The target is an HTH gntR-type domain-containing protein from Actinomycetes.

Target sequence: MEWDPLRSRWEQVHEVITARIRAGTYPPGQRIPSLLDIQAEFGIANVTARKVLVKLREDGLVVSPPGMGTFVVRELPPETD

Starting binder sequence: SELTQGEKDEFEEILDAANQTFQRTGELDPSQVKALEKFVDYFADMSEEEFAKALELTEEDGRILYRIFREAYRRLKQ

Co-folded model of the target and the binder:
């Protein structure tokens, strides 16, 4: 992935994963790639990948039941950006 | 005086790597500490809360990485 140096890396990864969720690459109810998978795919630090997951949860796009992984919500919220 | 976003990303990546080494071994890697040297003055006077905000960290990650940063800073200034 080619980075835009004017934006945080976590924001750019968040944008990519949001687009995948909205496009149905990760359908409602399905598990998204793990923290380690995100790190490996994008070549980012652990803490950077954690910011992505936090933002996805704040956006209402995913839920992370303890010990179960992170899953796309059943009904996606409207795009607000 | 002010870091670019790319420099903040670089600092965070090195600091997280230092934290991962510390969690694995119980020690900070001197070469990772040395690599932080060019960034530390920017963060030196920040509180834990200011540090976390500057790097957009959760409260928990801010607490963990601030402790690693303070120890690295102490070693660089000894």
């Amino acid at each position: 992935m080619e980075w835009d140096p004017l934006r945080s890396r976590w924001e750019q990864v968040h944008e990519v994963i949001t687009a995948r969720i909205r496009a149905g690459t990760y359908p409602p109810g399905q598990r998204i790639p793990s923290l380690l998978d995100i790190q490996a795919e994008f070549g980012i630090a652990n803490v950077t990948a954690r910011k992505v997951l936090v933002k996805l949860r704040e956006d209402g796009l995913v839920v992370s039941p303890p010990g179960m992984g992170t899953f796309v919500v059943r009904e996606l919220p409207p795009e607000t950006d | 005086s002010e870091l670019t976003q790319g420099e903040k990303d670089e600092f965070e990546e090195i600091l997280d790597a230092a934290n991962q080494t510390f969690q694995r071994t119980g020690e900070l890697d001197p070469s990772q500490v040395k690599a932080l040297e060019k960034f530390v003055d920017y963060f030196a006077d920040m509180s834990e809360e200011e540090f976390a905000k500057a790097l957009e960290l959760t409260e928990e990650d801010g607490r963990i990485l601030y402790r690693i940063f303070r120890e690295a800073y102490r070693r660089l200034k000894q």

All structures and binding effects described here come from computation, not from measurement.

The first variant changes the binder by E2G, which is predicted to be neutral. Position 2 lies in a loop, where neither glutamate nor glycine keeps up any contact with the target. The starting sequence remains the working design.

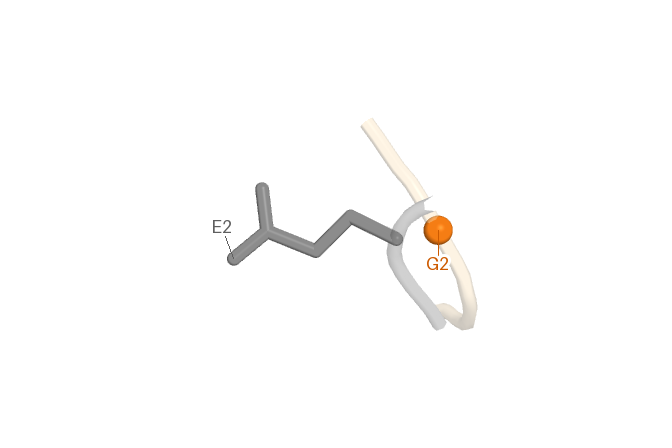
E2G, with the old side chain in gray and the new residue in orange; target residues, blue in close-ups, are too distant to appear here. Here and below, any dashes link polar atoms that lie close in one sampled model; the text goes by what most predictions agree on, which may be fewer bonds.

With E12L, predicted binding is weaker. The binder's E12, in helix 1, rests against target V47, hydrogen-bonds to target T48 and forms a salt bridge with target K51. Leucine cannot be placed reliably in the model, but its hydrocarbon side chain can make neither polar interaction, which probably explains the loss. E12 stays.

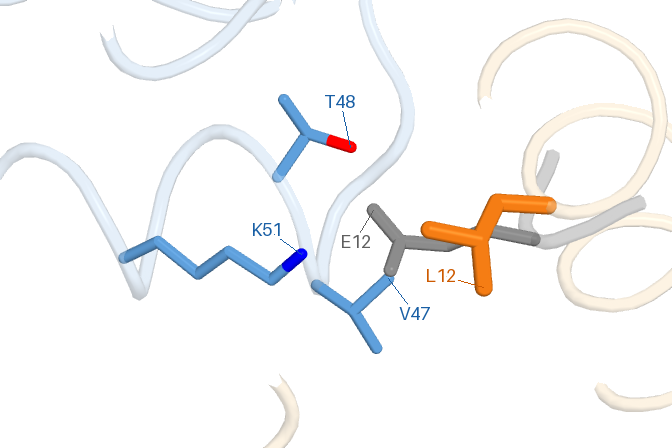
E12L beside target V47, T48 and K51.

L57F is predicted to boost binding. The leucine in this binder loop lies against target K51, whereas phenylalanine reaches both K51 and V47. The larger ring plausibly covers more of the nonpolar surface formed by the valine and the lysine's carbon chain. The gain comes even though binder Q5 and E56 lose their hydrogen bonds to target S8. This variant becomes the working design.

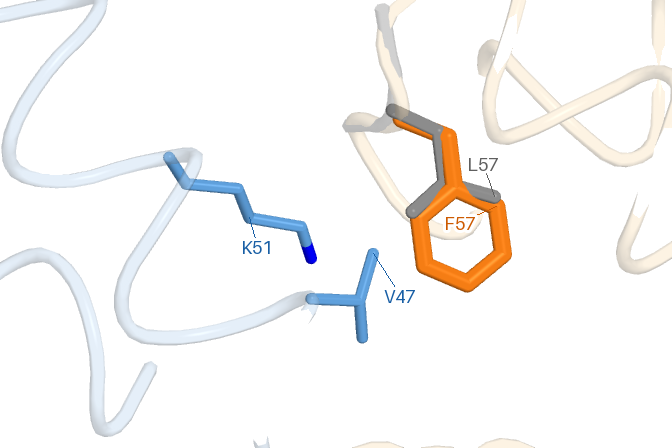
L57F with target V47 and K51.

The E12Q variant is expected to be a much weaker binder and is set aside. Glutamine has nearly the shape of glutamate and can still form hydrogen bonds, but it lacks the charge needed for a salt bridge with target K51. Although its modelled position is uncertain, the result suggests, together with E12L, that the negative charge matters here.

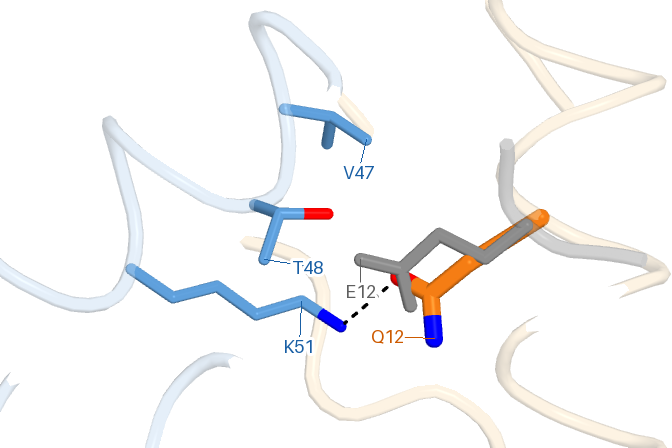
E12Q near target V47, T48 and K51.

E13S is predicted to be tolerated, with no clear gain. In binder helix 1, a salt bridge with target R9 gives way to a glancing contact between serine and target A45. Salt bridges evidently differ in value, and this one appears dispensable. The working design keeps E13.

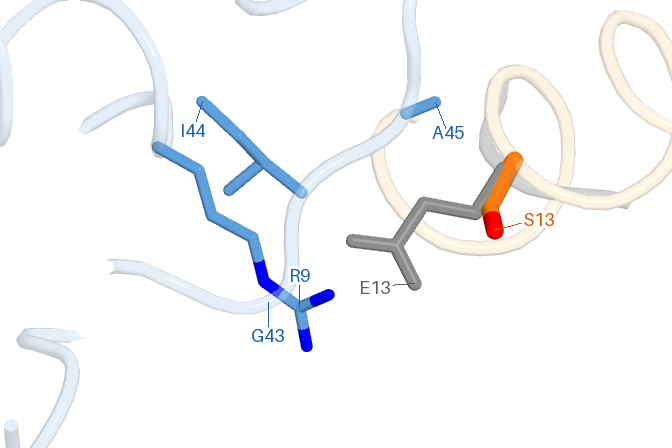
E13S with target R9, G43, I44 and A45.

L55Y + L65F is predicted to be highly damaging. Binder L55, in helix 3, hydrogen-bonds through its backbone to target K51, while binder L65, in helix 4, sits against target V47. Neither aromatic replacement has a well-defined position. Added bulk may be the difficulty, but the pair cannot show which change is responsible, and neither is kept.

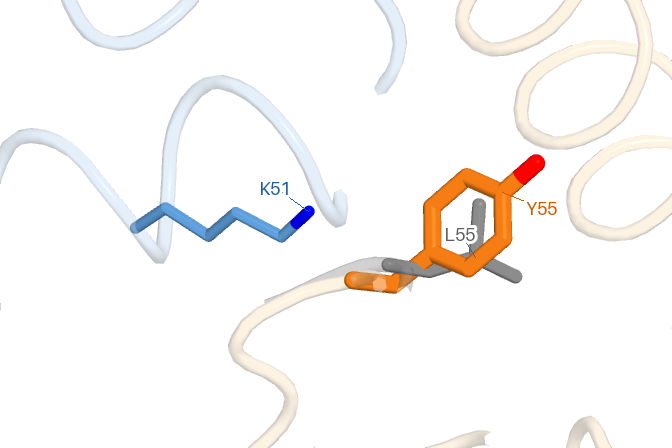
L55Y beside target K51.

F57K is predicted to diminish binding sharply. The binder loop gives up the ring that covered target V47 and K51, and where the lysine settles is unclear. Lost nonpolar contact is a likely cause, perhaps compounded by a positive charge placed near the target's own lysine. F57 is retained.

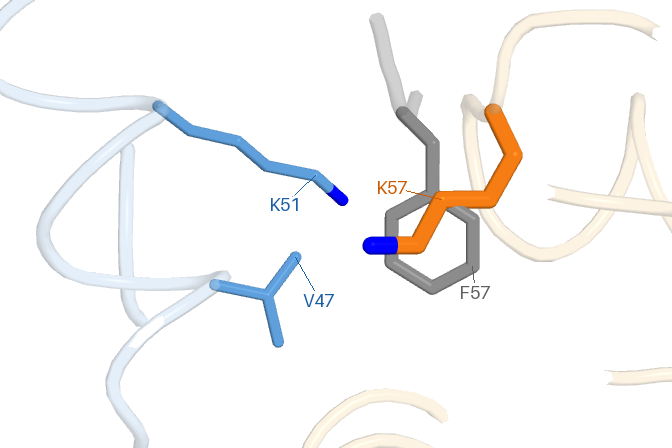
F57K with target V47 and K51.

For L55F, predicted binding is far weaker. The backbone at binder position 55 still hydrogen-bonds to target K51, so the contacts do not explain the result. An aromatic ring may fit poorly in this part of helix 3, which could also account for L55Y + L65F. The leucine stays.

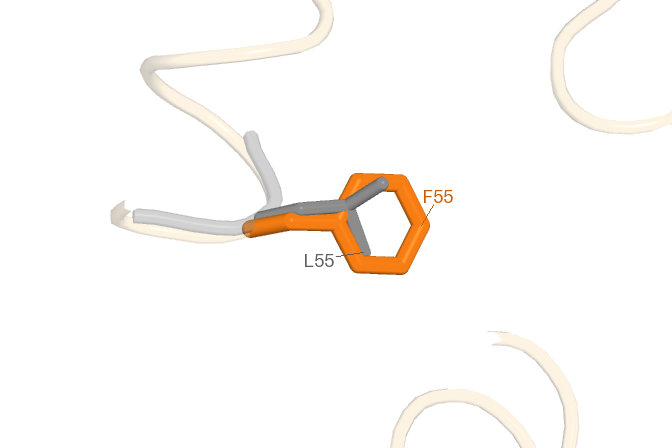
L55F, with no target residue near enough to show.

D61T is predicted to be strongly deleterious. From helix 4, the binder's aspartate lies against target V47 and R50 and forms a salt bridge with the arginine. Threonine, whose placement is unresolved, has no charge to pair with R50, and its branched side chain is generally a poor fit for helices. The lost charge pairing is a plausible cause, and D61 remains.

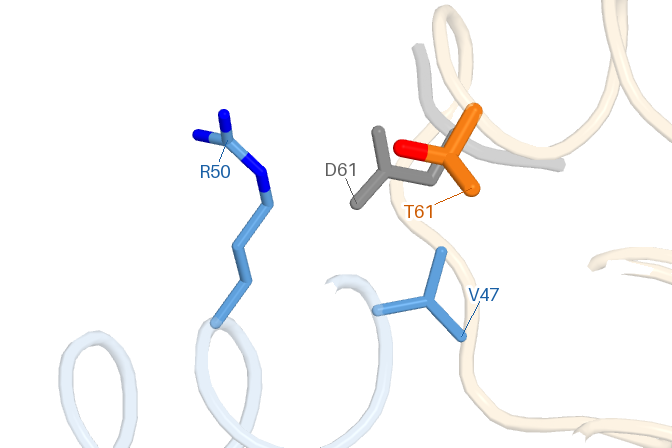
D61T near target V47 and R50.

The variant Q5N + L55R is expected to bind much more weakly. Binder Q5, in helix 1, lies along the target loop residues L6, R7 and S8, and binder L55 supplies the backbone hydrogen bond to target K51. Neither new residue is located with certainty. The shorter asparagine might fall short of the loop, or arginine might unsettle helix 3, but their effects cannot be separated. Both changes are dropped.

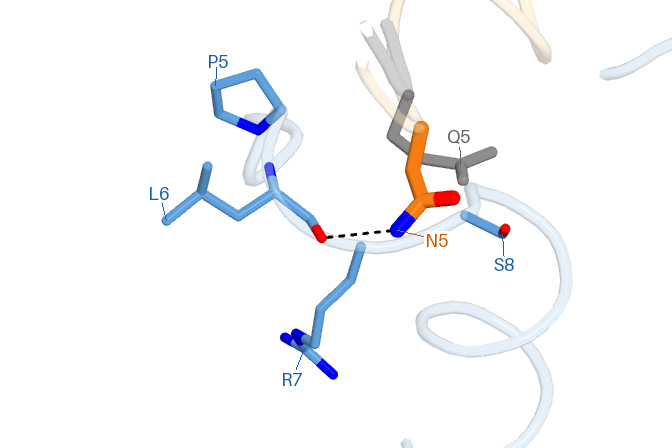
Q5N alongside target P5, L6, R7 and S8.

G6A is predicted to be beneficial and joins the working design. Glycine and alanine at this position in binder helix 1 both merely graze target P5, so the contacts offer no explanation. Alanine favors helical structure much more than glycine does, and it may steady the part of the helix that faces the target loop.

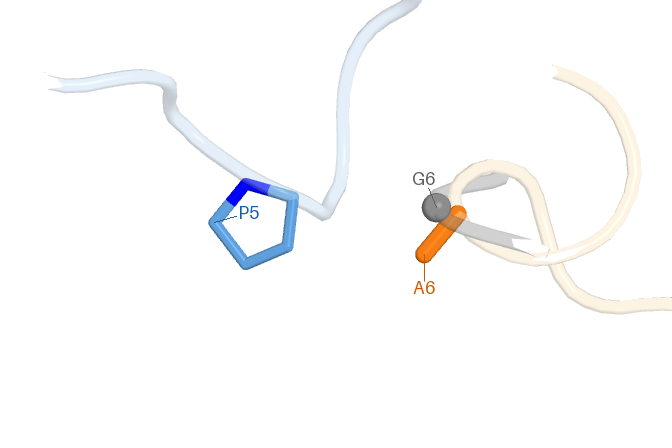
G6A next to target P5.

With T4I + L65Y, predicted binding is stronger. In a binder loop, T4 has no lasting contact with the target, whereas isoleucine brushes target P5 and L6. In binder helix 4, tyrosine rests against target V47 as leucine did. Binder A6 also now fits against target P5, and their backbones form a hydrogen bond. Either change could supply the gain, and both are carried forward. Since position 65 can accept a ring, L55Y looks the likelier source of the earlier loss with L55Y + L65F.

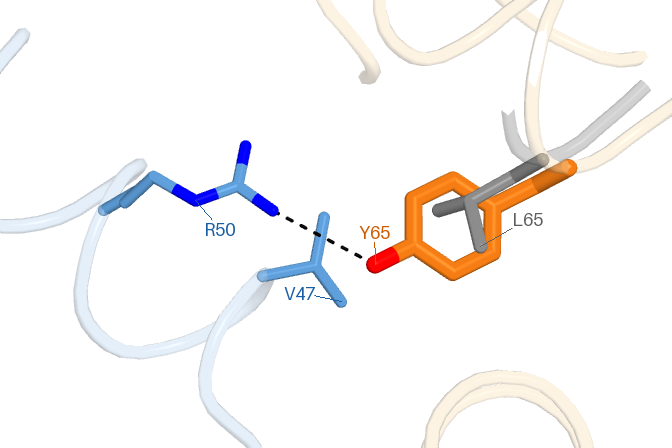
L65Y with target V47 and R50.

K8I leaves predicted binding essentially unchanged. Although this position belongs to binder helix 1, which supplies much of the interface, neither lysine nor isoleucine engages the target consistently. The added hydrophobic surface seems to have no partner there, and the change is not adopted.

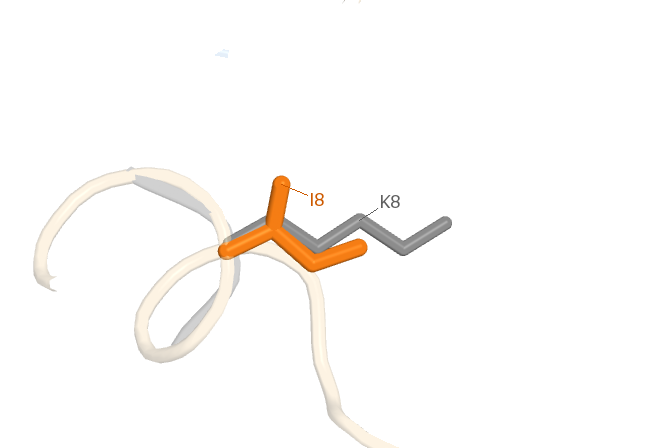
K8I, with no target residue within drawing distance.

I14K + E59P is predicted to be neutral. These binder positions, in helix 1 and helix 4 respectively, make no persistent contact with the target before or after. Even such large shifts in chemistry appear to be accommodated at these sites, at least in combination. The working design is unchanged.

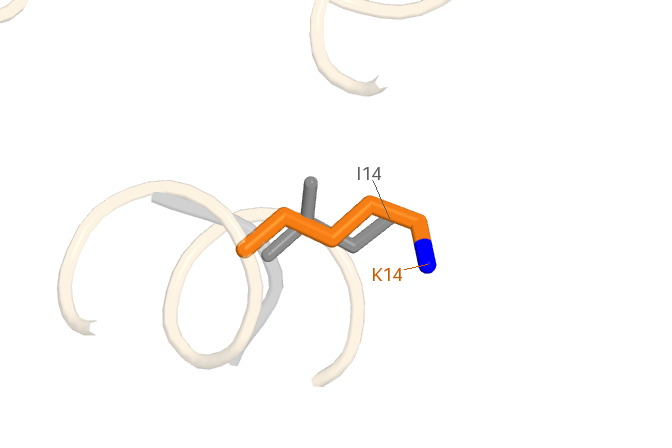
I14K, with no target residue close enough to include.

I4T + E12L is predicted to diminish binding greatly. Back at binder position 4, threonine loses the light contact with target P5 and L6, and binder A6 loses its close fit and backbone hydrogen bond with target P5. That happens with Y65 still in the binder, hinting that I4 supports this arrangement. Meanwhile binder L12 only skims target A45, T48 and K51, without the glutamate's hydrogen bond or salt bridge. E12L was already unfavorable alone, but its share of this larger loss is unknown. I4 and E12 both stay.

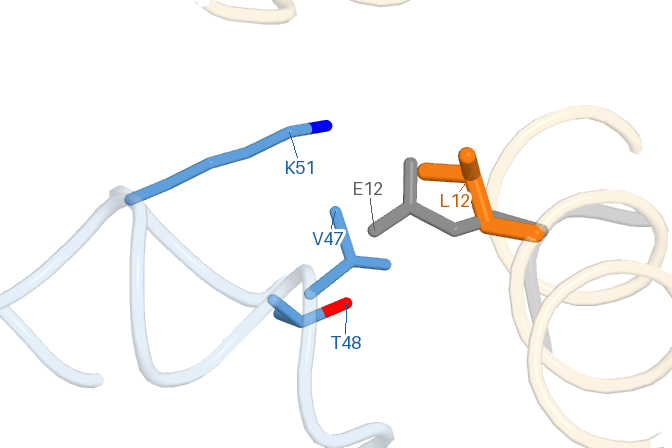
E12L shown with target V47, T48 and K51.

D9L is predicted to be severely damaging and is not kept. The aspartate in binder helix 1 nestles against target S8 and R9 and hydrogen-bonds to the backbone of R9. Leucine takes up no clear position. It cannot accept that hydrogen bond, so it may leave a polar backbone group on the target without a partner.

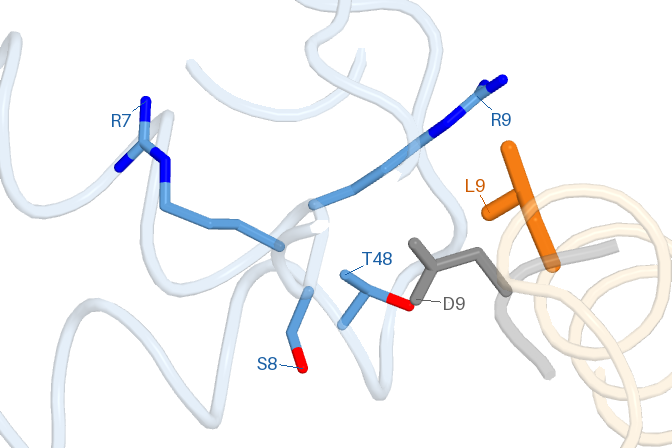
D9L among target R7, S8, R9 and T48.

The best design overall carries T4I + G6A + L57F + L65Y. It is expected to be a much stronger binder than the starting design, and its interface is modelled with confidence.

Final binder sequence: SELIQAEKDEFEEILDAANQTFQRTGELDPSQVKALEKFVDYFADMSEEEFAKALEFTEEDGRIYYRIFREAYRRLKQ

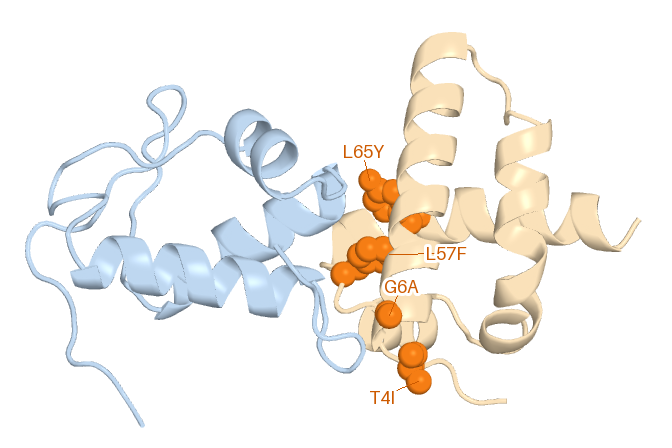
The final complex, with the target in pale blue, the binder in pale orange and the side chains that differ from the start as orange spheres.

For this target, the predictions favor a binder that combines well-placed acidic side chains with nonpolar cover for target V47. The key acids are binder D9, which meets the backbone of target R9; binder E12, which engages target T48 and K51; and binder D61, which pairs with target R50. Phenylalanine at binder position 57 spans target V47 and K51 and is preferred to leucine, while position 65 can meet V47 with either leucine or tyrosine. Along the target loop from P5 to S8, the favored binder has I4, Q5 and A6, although the support for I4 is shared with Y65, and Q5 is never changed alone. Binder D16 and E56 hydrogen-bond to the target's N46 backbone and W10 respectively, but their importance is untested.

The predictions argue against removing the carboxylates at binder positions 9, 12 and 61, even for a close mimic such as glutamine at 12. They also disfavor lysine at 57 and an aromatic ring in place of L55. The changes tried at binder positions 2, 8, 13, 14 and 59 make little difference to predicted binding.